The starting design is an antibody Fv, one heavy and one light variable domain, aimed at a 2Fe-2S iron-sulfur cluster binding domain-containing protein from Bacillales. Every structure and every binding outcome described here is a computer prediction, not a laboratory result.

Target sequence: MAKIQFQTSGKVVEFEAGVETNLLASAIRNNAELPYKCGGGLCGTCKIHVEEGAENLTKIRKHETHRLTEEQLANGYRLACMSFATGDVKVTWDGNVKVKENAKLKAHWESK

Starting design, heavy and light chains: VH: EVQLQESGPGLVQPSQSLSITCTVSGFSLSFYVVHWVRQSPGKGLEWLGVIDGSGTTVYNAAFISRLSISKDNSKSQVFFKMNSLQTNDTAIYFCVRDTMFEGLPEYWGQGTLVTVSA VL: DVLMTQTPLSLPVSLGDQASISCRSSQTLLDINGESDLEWYLQKPGQSPKLLIYKASNRASGVPDRFSGSGSGTDFTLKISRVEAADLGVYYCFQSGKFPYTFGGGTKLEIK

The predicted pose of the binder on its target:
Amino acid sequence: MAKIQFQTSGKVVEFEAGVETNLLASAIRNNAELPYKCGGGLCGTCKIHVEEGAENLTKIRKHETHRLTEEQLANGYRLACMSFATGDVKVTWDGNVKVKENAKLKAHWESK
Amino acid sequence: EVQLQESGPGLVQPSQSLSITCTVSGFSLSFYVVHWVRQSPGKGLEWLGVIDGSGTTVYNAAFISRLSISKDNSKSQVFFKMNSLQTNDTAIYFCVRDTMFEGLPEYWGQGTLVTVSA
Amino acid sequence: DVLMTQTPLSLPVSLGDQASISCRSSQTLLDINGESDLEWYLQKPGQSPKLLIYKASNRASGVPDRFSGSGSGTDFTLKISRVEAADLGVYYCFQSGKFPYTFGGGTKLEIK
Repeated sequence: MAKIQFQTSGKVVEFEAGVETNLLASAIRNNAELPYKCGGGLCGTCKIHVEEGAENLTKIRKHETHRLTEEQLANGYRLACMSFATGDVKVTWDGNVKVKENAKLKAHWESK
Repeated sequence: EVQLQESGPGLVQPSQSLSITCTVSGFSLSFYVVHWVRQSPGKGLEWLGVIDGSGTTVYNAAFISRLSISKDNSKSQVFFKMNSLQTNDTAIYFCVRDTMFEGLPEYWGQGTLVTVSA
Repeated sequence: DVLMTQTPLSLPVSLGDQASISCRSSQTLLDINGESDLEWYLQKPGQSPKLLIYKASNRASGVPDRFSGSGSGTDFTLKISRVEAADLGVYYCFQSGKFPYTFGGGTKLEIK
């Protein structure tokens, strides 16, 4: 078993090691309070900082490179909607970011 | 089944504005990026811009002064508007859904021909 | 803007021949992961373009293995090992790494 630690909210999610698990979908399913506005990756609302376990995330995706600078990416910033964990990972985000819940978008991510 | 269909005016006079509606089905505009691409004899295929699920846009700088992309998620429609058309804007205009995680134009509409002629 | 140059402009073939199409970019297409943001599309007469190859060498879903892409950085090749009638049309290379995204000028694959 592997763990995603959503440190900003204090939620810890267990999953099967080696099975790619989308960070945003996992956060939404487990009420980890990670902010999000879209599924397209251009808005940047689901920005996280990887505190530990960056080697256990899938490679940086195109929309991340359009929204995050090379410096931000090198310093451990990712977009949760574009990131999948395969092993232990610990993430934080700006706790001051608040987004009104969208029921259709929530249901979409919960299905992932 | 993912489908996109463009609906435009066909014929436009020079200096007028172009409006095209892209109606989508089989996916939600809240979740996917939609690209706009045109194809003309003079310039071939040109990428014009995108709109994502939140309404965030990125435009090709060559068109940014006269191009506006917007949408209505509840109607499953994306709106393309371009001002100050000239004859070299004659082209087939496409809306295209990208892949969710790879960021690539994948599902193309049939395209709509826009002719700019006096 | 990244300029995409395709050669040849027209490629006459007999059915069953091997075909080879070249694409060169004015700037490197290597991304942060060391992959190249280069795609190949086929537009058959009267149809919209269809994705064949992404990231220089990966076949899109449903694309036969007689299509292969190769190359990295600035120089890329699409090969068709045994041309069939269904393969005729115009092939475009496309870069998806830097805004604005840009297409090559096209290569028309046609019967001798």

Residues are counted straight along each chain, not by an antibody numbering scheme. In the modelled complex, the heavy chain covers one side of the site. Its first loop sets Phe31 against the target's Lys104, Leu105 and His108, while Val33 sits on Gly40 and Leu42. In its second loop, Asp52 hydrogen-bonds to the backbone of the target's Cys43. In its third, Glu102 forms a salt bridge with Arg61. The light chain takes the more basic side: its Glu35 pairs with the target's Lys59, its Asp37 with Lys62, and its Phe99 and Tyr101 rest on His66.

## Heavy phenylalanine 31 to methionine

Is the heavy phenylalanine 31 to methionine mutant worth pursuing for binding? Yes, it is predicted to bind better, and it becomes the running best. Phe31 touches the target's Lys104, Leu105 and His108. Met31 gives up Lys104, keeps the other two and adds Gly39 and Trp109. A likely reason is that methionine's flexible, greasy side chain settles more easily among these mixed surfaces than a rigid ring does. The gain comes despite a small cost nearby, as heavy Met100 loses its contact with His108.

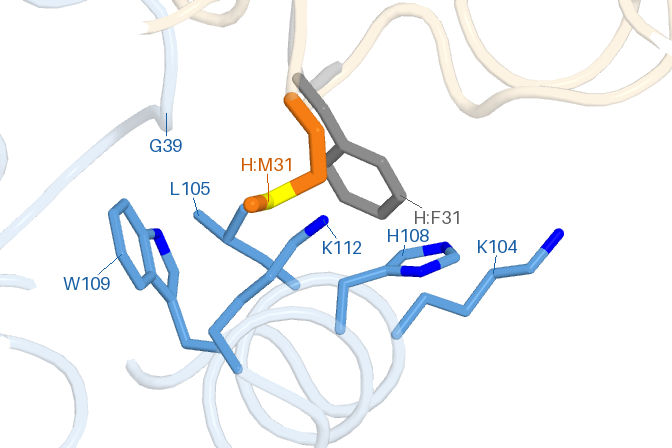
Heavy phenylalanine 31 to methionine, with the old side chain in gray, the new one in orange and target residues including Leu105, His108 and Trp109 in blue. In every panel, a dashed line is a polar contact in that particular model; the text goes by what most predictions agree on, which may be fewer bonds.

## Heavy aspartate 98 to glutamate, light serine 96 to aspartate

Can the mutant carrying heavy aspartate 98 to glutamate and light serine 96 to aspartate out-bind the running best? Yes, the prediction says it can, and both edits carry forward. In the running best, heavy Asp98 only grazes the target's His63; Glu98 hydrogen-bonds to it, perhaps because its side chain is longer. On the light chain, Ser96 hydrogen-bonds to Lys62, and Asp96 replaces that with a salt bridge. Light Asp37 loses its own salt bridge to the same lysine, so the charge pairing is partly moved rather than added. The two edits arrive together, so neither can claim the gain.

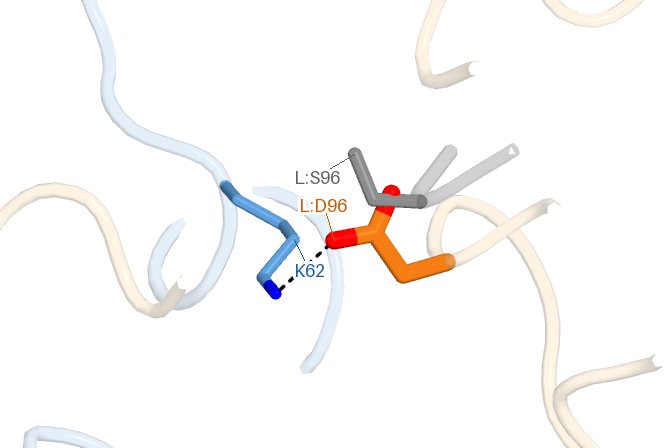
Light serine 96 to aspartate, beside the target's Lys62.

## Heavy serine 54 to arginine, heavy glutamate 98 to tyrosine

How would heavy serine 54 to arginine with heavy glutamate 98 to tyrosine change the binder's engagement with the target? It is predicted to weaken it severely, so the running best stands. Ser54 sits against the target's Lys37, and Glu98 hydrogen-bonds to His63. Neither replacement settles into a position the model can be trusted on, so the new contacts can't be read. Arginine would bring a positive charge toward a lysine, which may be part of the trouble, but the edits are not tested separately.

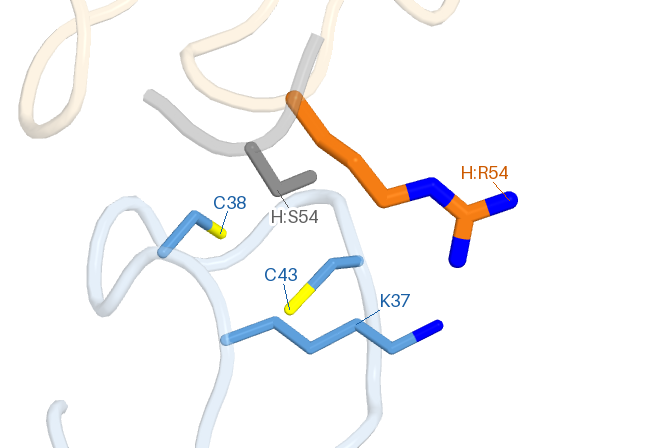
Heavy serine 54 to arginine, shown with the target's Lys37, Cys38 and Cys43.

## Heavy serine 30 to isoleucine, light aspartate 96 to asparagine

Which direction does binding move with heavy serine 30 to isoleucine and light aspartate 96 to asparagine? Upward, according to the prediction, and this mutant becomes the running best. Heavy Ser30 makes only glancing contact with the target, whereas Ile30 rests firmly on Leu105 and His108. That suits simple chemistry: a greasy side chain probably gains more beside a leucine than a small polar one does. On the light chain, Asn96 still touches Lys62 but gives up the salt bridge. The pair is favored as a whole, which doesn't show that losing the charge helps.

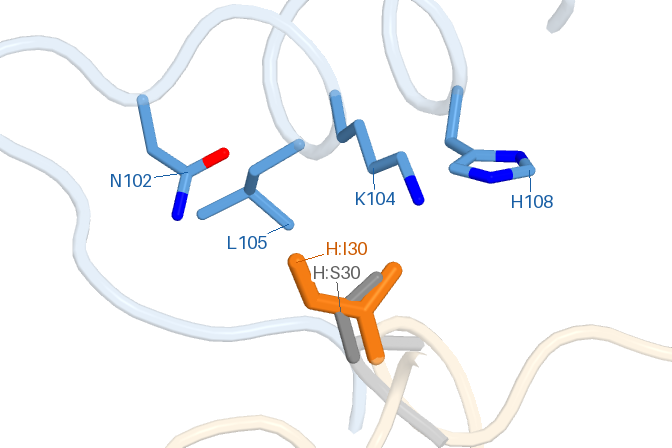
Heavy serine 30 to isoleucine, near the target's Asn102, Lys104, Leu105 and His108.

## Heavy glycine 53 to tyrosine

For the heavy glycine 53 to tyrosine mutant, which way does binding to the target change? Downward: it is predicted to deteriorate sharply, and the edit is dropped. Gly53, in the second heavy loop, only brushes the target's Cys38. Tyr53 makes fuller contact with Cys38 and Leu42, yet its neighbors pay: heavy Val33 loses Gly40, Val50 loses Leu42 and Ser28 loses His108. The likely reason is size, with a bulky ring crowding a spot that had held no side chain at all. New contacts are not always a net gain.

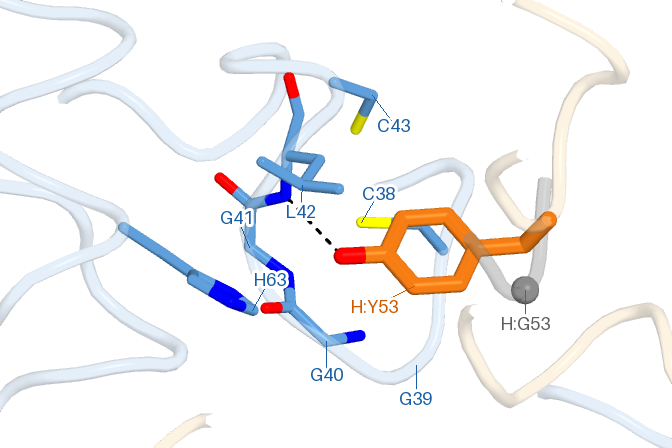
Heavy glycine 53 to tyrosine, among target residues including Cys38, Leu42 and Cys43.

## Heavy glycine 53 to asparagine, light asparagine 96 to tyrosine

Is the mutant with heavy glycine 53 to asparagine and light asparagine 96 to tyrosine worth pursuing for binding? No, it is predicted to bind far worse, and the running best is kept. On paper Asn53 looks useful, since its side chain hydrogen-bonds to the backbone of the target's Lys37 and it touches Cys38. Light Tyr96 stays in contact with Lys62, as Asn96 was, but the neighboring light Tyr101 loses its hydrogen bond to His66. That loss seems too small to explain so large a drop, and the edits can't be told apart.

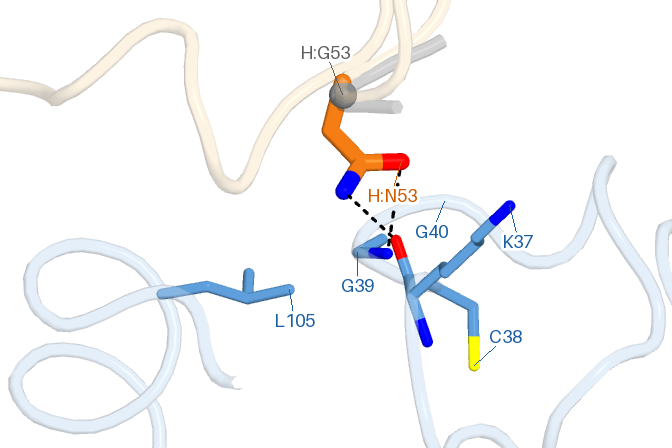
Heavy glycine 53 to asparagine, with the target's Lys37, Cys38 and Gly39 close by.

## Heavy glycine 53 to lysine, light glutamate 35 to arginine

Can the mutant with heavy glycine 53 to lysine and light glutamate 35 to arginine out-bind the running best? No, it falls far short in the prediction and goes no further. Light Glu35 forms a salt bridge with the target's Lys59, so arginine swaps an attracting charge for a repelling one, a plausible source of harm. Heavy Gly53 has little contact to lose. Neither new side chain is placed reliably, and the share each edit bears is unknown.

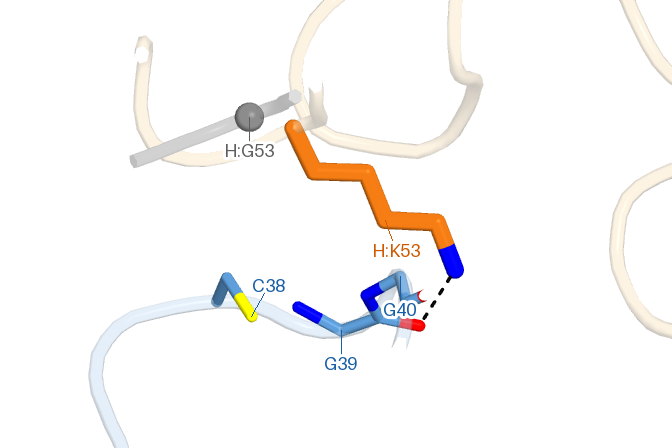
Heavy glycine 53 to lysine, facing the target's Cys38, Gly39 and Gly40.

## Heavy aspartate 52 to proline, light glutamate 35 to arginine

How would heavy aspartate 52 to proline with light glutamate 35 to arginine change engagement with the target? The prediction is a severe weakening, and the running best holds. Heavy Asp52 touches the target's Leu42 and hydrogen-bonds through its side chain to the backbone of Cys43. Proline's side chain cannot make such a bond, which probably hurts. Light Arg35 again takes the place of the partner to Lys59. Both new residues lack a dependable position, and the blame can't be divided.

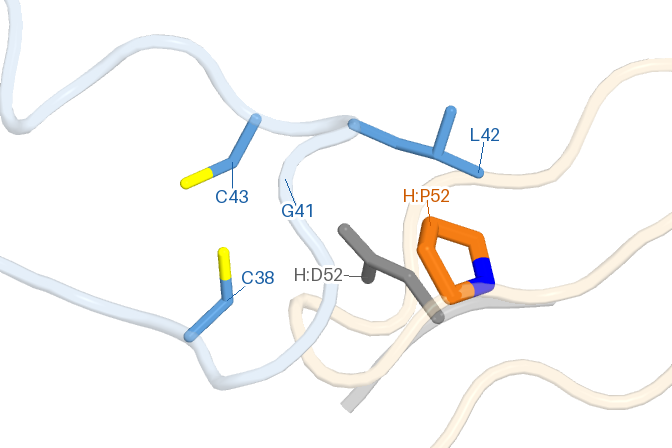
Heavy aspartate 52 to proline, laid onto the earlier design's pose beside the target's Cys38, Gly41, Leu42 and Cys43.

## Light phenylalanine 99 to isoleucine

Which direction does binding move with light phenylalanine 99 to isoleucine? Downward in the prediction, plainly though not drastically, so phenylalanine stays. Light Phe99 rests against the target's His66, while Ile99 just grazes it. Isoleucine is greasy too, but it has no aromatic ring to set against the histidine's, which is a reasonable explanation. Heavy Ser28 also loses its contact with His108. With a single edit, the drop belongs to this position.

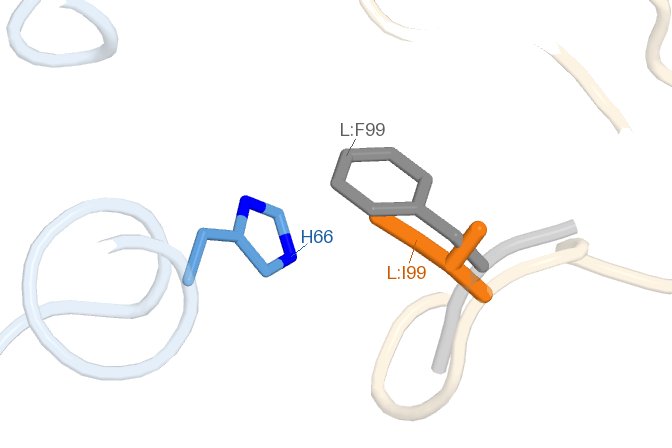
Light phenylalanine 99 to isoleucine, against the target's His66.

## Heavy tyrosine 32 to leucine

For the heavy tyrosine 32 to leucine mutant, what is the direction of any change in binding? Downward: binding is predicted to deteriorate sharply, and the edit is set aside. Tyr32 has only a faint contact with the target's Lys112, and Leu32 has no lasting contact at all. Heavy Ser28 loses His108 as well. These contacts don't account for so large a drop. The tyrosine evidently matters to the prediction in some way that its touch on the target doesn't reveal.

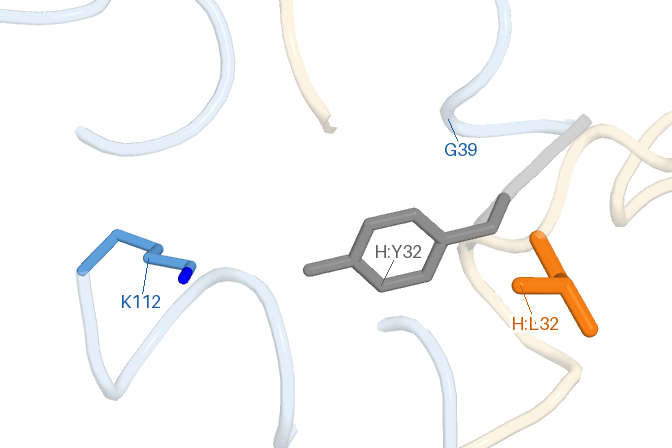
Heavy tyrosine 32 to leucine, with the target's Gly39 and Lys112.

## Heavy serine 28 to threonine, light asparagine 33 to lysine

Is the mutant with heavy serine 28 to threonine and light asparagine 33 to lysine worth pursuing for binding? No, the prediction has it binding far worse, and the running best remains. Heavy Ser28 hydrogen-bonds to the target's His108. Light Asn33 sits on Lys59, and its side chain hydrogen-bonds to the backbone of Ile60. Lysine there would put two positive charges side by side, a likely penalty. Neither replacement is confidently placed, however, and the edits are only seen together.

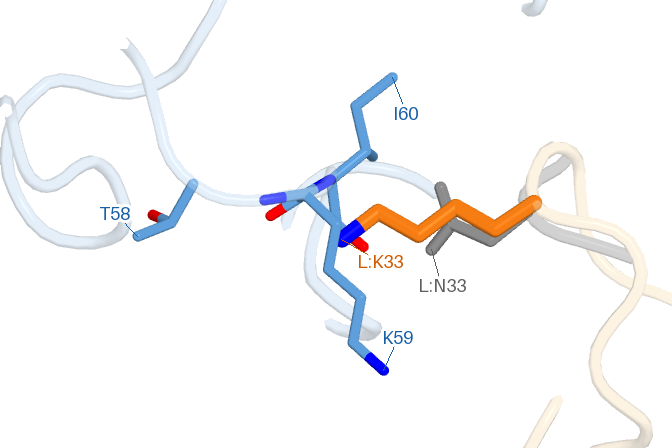
Light asparagine 33 to lysine, laid onto the earlier design's pose near the target's Thr58, Lys59 and Ile60.

## Heavy isoleucine 30 to leucine, heavy methionine 31 to phenylalanine

Can the mutant with heavy isoleucine 30 to leucine and heavy methionine 31 to phenylalanine out-bind the running best? No, it is predicted to fall short by a clear margin, and both edits are discarded. Ile30 rests on the target's Leu105 and His108, but Leu30 moves to Lys104, perhaps a poorer match for a greasy side chain. Phe31 touches Leu105 and His108 while losing Gly39 and Trp109. The result agrees with the earlier preference for methionine at 31, though it can't say which edit costs more.

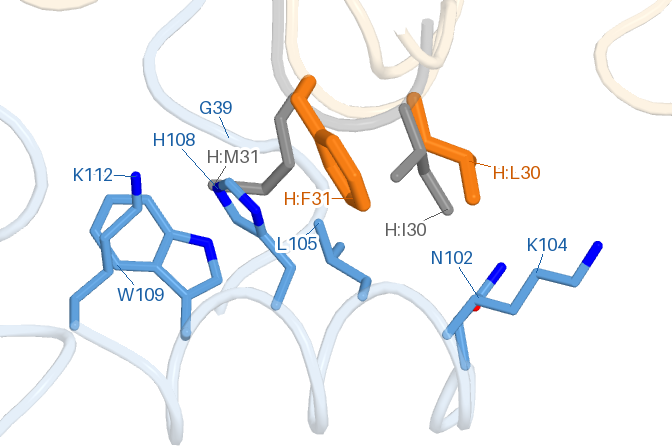
Heavy isoleucine 30 to leucine and methionine 31 to phenylalanine, around the target's Lys104, Leu105, His108 and Trp109.

## Heavy methionine 31 to leucine, light tyrosine 101 to proline

How would heavy methionine 31 to leucine with light tyrosine 101 to proline change engagement with the target? It is predicted to weaken it greatly, leaving the running best in place. Heavy Leu31 contacts Leu105 and His108 but not Gly39 or Trp109. Light Tyr101 both touches and hydrogen-bonds to the target's His66, and Pro101 keeps no steady contact. Proline has neither the ring nor the hydroxyl of tyrosine, so that loss is a natural suspect, but not a proven one in a paired test.

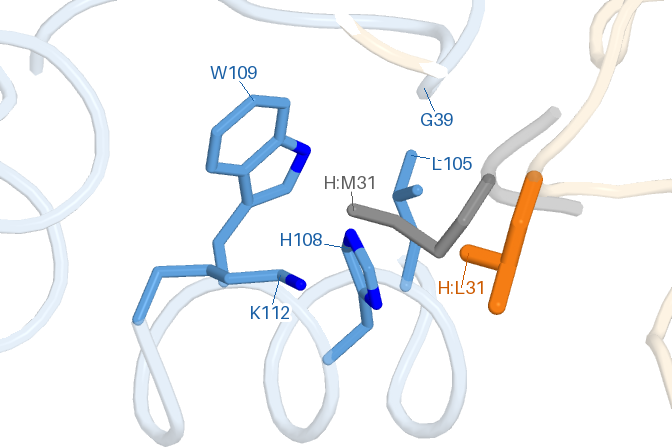
Heavy methionine 31 to leucine, with the target's Gly39, Leu105, His108 and Trp109.

## Heavy glycine 103 to arginine, light phenylalanine 99 to tyrosine

Which direction does binding move with heavy glycine 103 to arginine and light phenylalanine 99 to tyrosine? Steeply downward, by the prediction, and neither edit is kept. Heavy Gly103 uses its backbone to hydrogen-bond to the target's Lys62. Arg103 instead bonds to the backbone of Gly40 and lies against His63 and Met82. Light Tyr99 still rests on His66. A large, positive side chain may be unwelcome so near Lys62, although the visible contacts alone don't explain the fall.

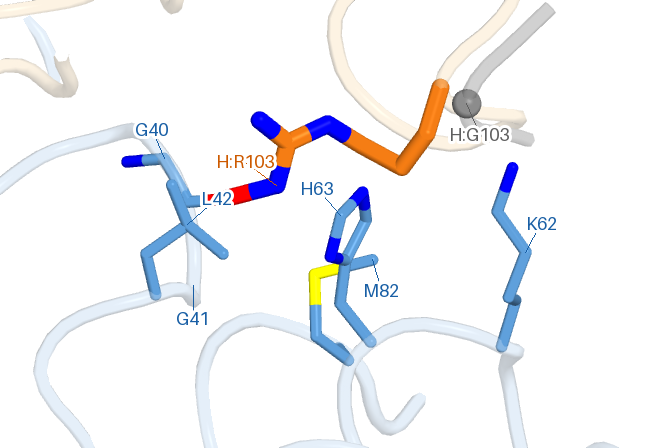
Heavy glycine 103 to arginine, among target residues including Gly40, Lys62, His63 and Met82.

## Heavy glycine 103 to serine

For the heavy glycine 103 to serine mutant, which way does binding to the target change? Upward: it is predicted to improve, and serine is carried forward. The backbone bond from Gly103 to Lys62 goes, but Ser103 touches His63 and hydrogen-bonds to it. A small polar side chain probably suits this spot by reaching the histidine without much bulk. Around Lys62, light Asp37 regains its salt bridge and light Asn96 adds a backbone hydrogen bond, while heavy Met100 loses Trp109.

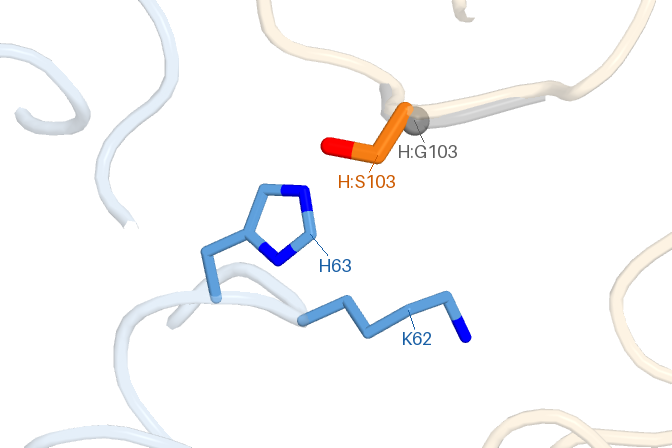
Heavy glycine 103 to serine, beside the target's Lys62 and His63.

## The overall best

The last mutant is the overall best, predicted to bind far better than the starting design. It carries heavy Ile30, Met31, Glu98 and Ser103, and light Asn96.

Final design, heavy and light chains: VH: EVQLQESGPGLVQPSQSLSITCTVSGFSLIMYVVHWVRQSPGKGLEWLGVIDGSGTTVYNAAFISRLSISKDNSKSQVFFKMNSLQTNDTAIYFCVRETMFESLPEYWGQGTLVTVSA VL: DVLMTQTPLSLPVSLGDQASISCRSSQTLLDINGESDLEWYLQKPGQSPKLLIYKASNRASGVPDRFSGSGSGTDFTLKISRVEAADLGVYYCFQNGKFPYTFGGGTKLEIK

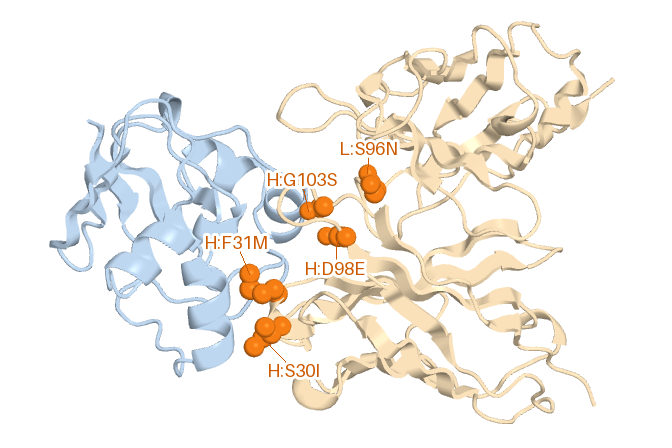
The whole final complex, with the target in pale blue, the binder in pale orange and the side chains that differ from the start as orange spheres.

## What this target wants from a binder

The predictions favor a greasy first heavy loop against the target's Leu105, His108 and Trp109. Methionine at heavy 31 is the best supported choice, since it wins alone; isoleucine at 30 wins only alongside another edit. Heavy Tyr32 is worth keeping, even though its contacts don't say why.

Around His63, the favored pattern is polar: serine at heavy 103, backed by a single-edit test, and glutamate at 98, supported only in a pair. Heavy Asp52, which holds the backbone of Cys43, and Glu102, which pairs with Arg61, also look worth preserving.

The light chain faces Lys59, Lys62 and His66. Its modelled contacts favor acidic residues at 35 and 37, a polar one at 96, and aromatic ones at 99 and 101. Only the phenylalanine at 99 is tested alone, against isoleucine.

As for what to avoid, heavy Gly53 is best left bare: tyrosine fails there alone, and asparagine and lysine fail in pairs. Added positive charge near the target's lysines appears only in mutants predicted to be far worse, always with a second edit, so that warning is sensible but not isolated.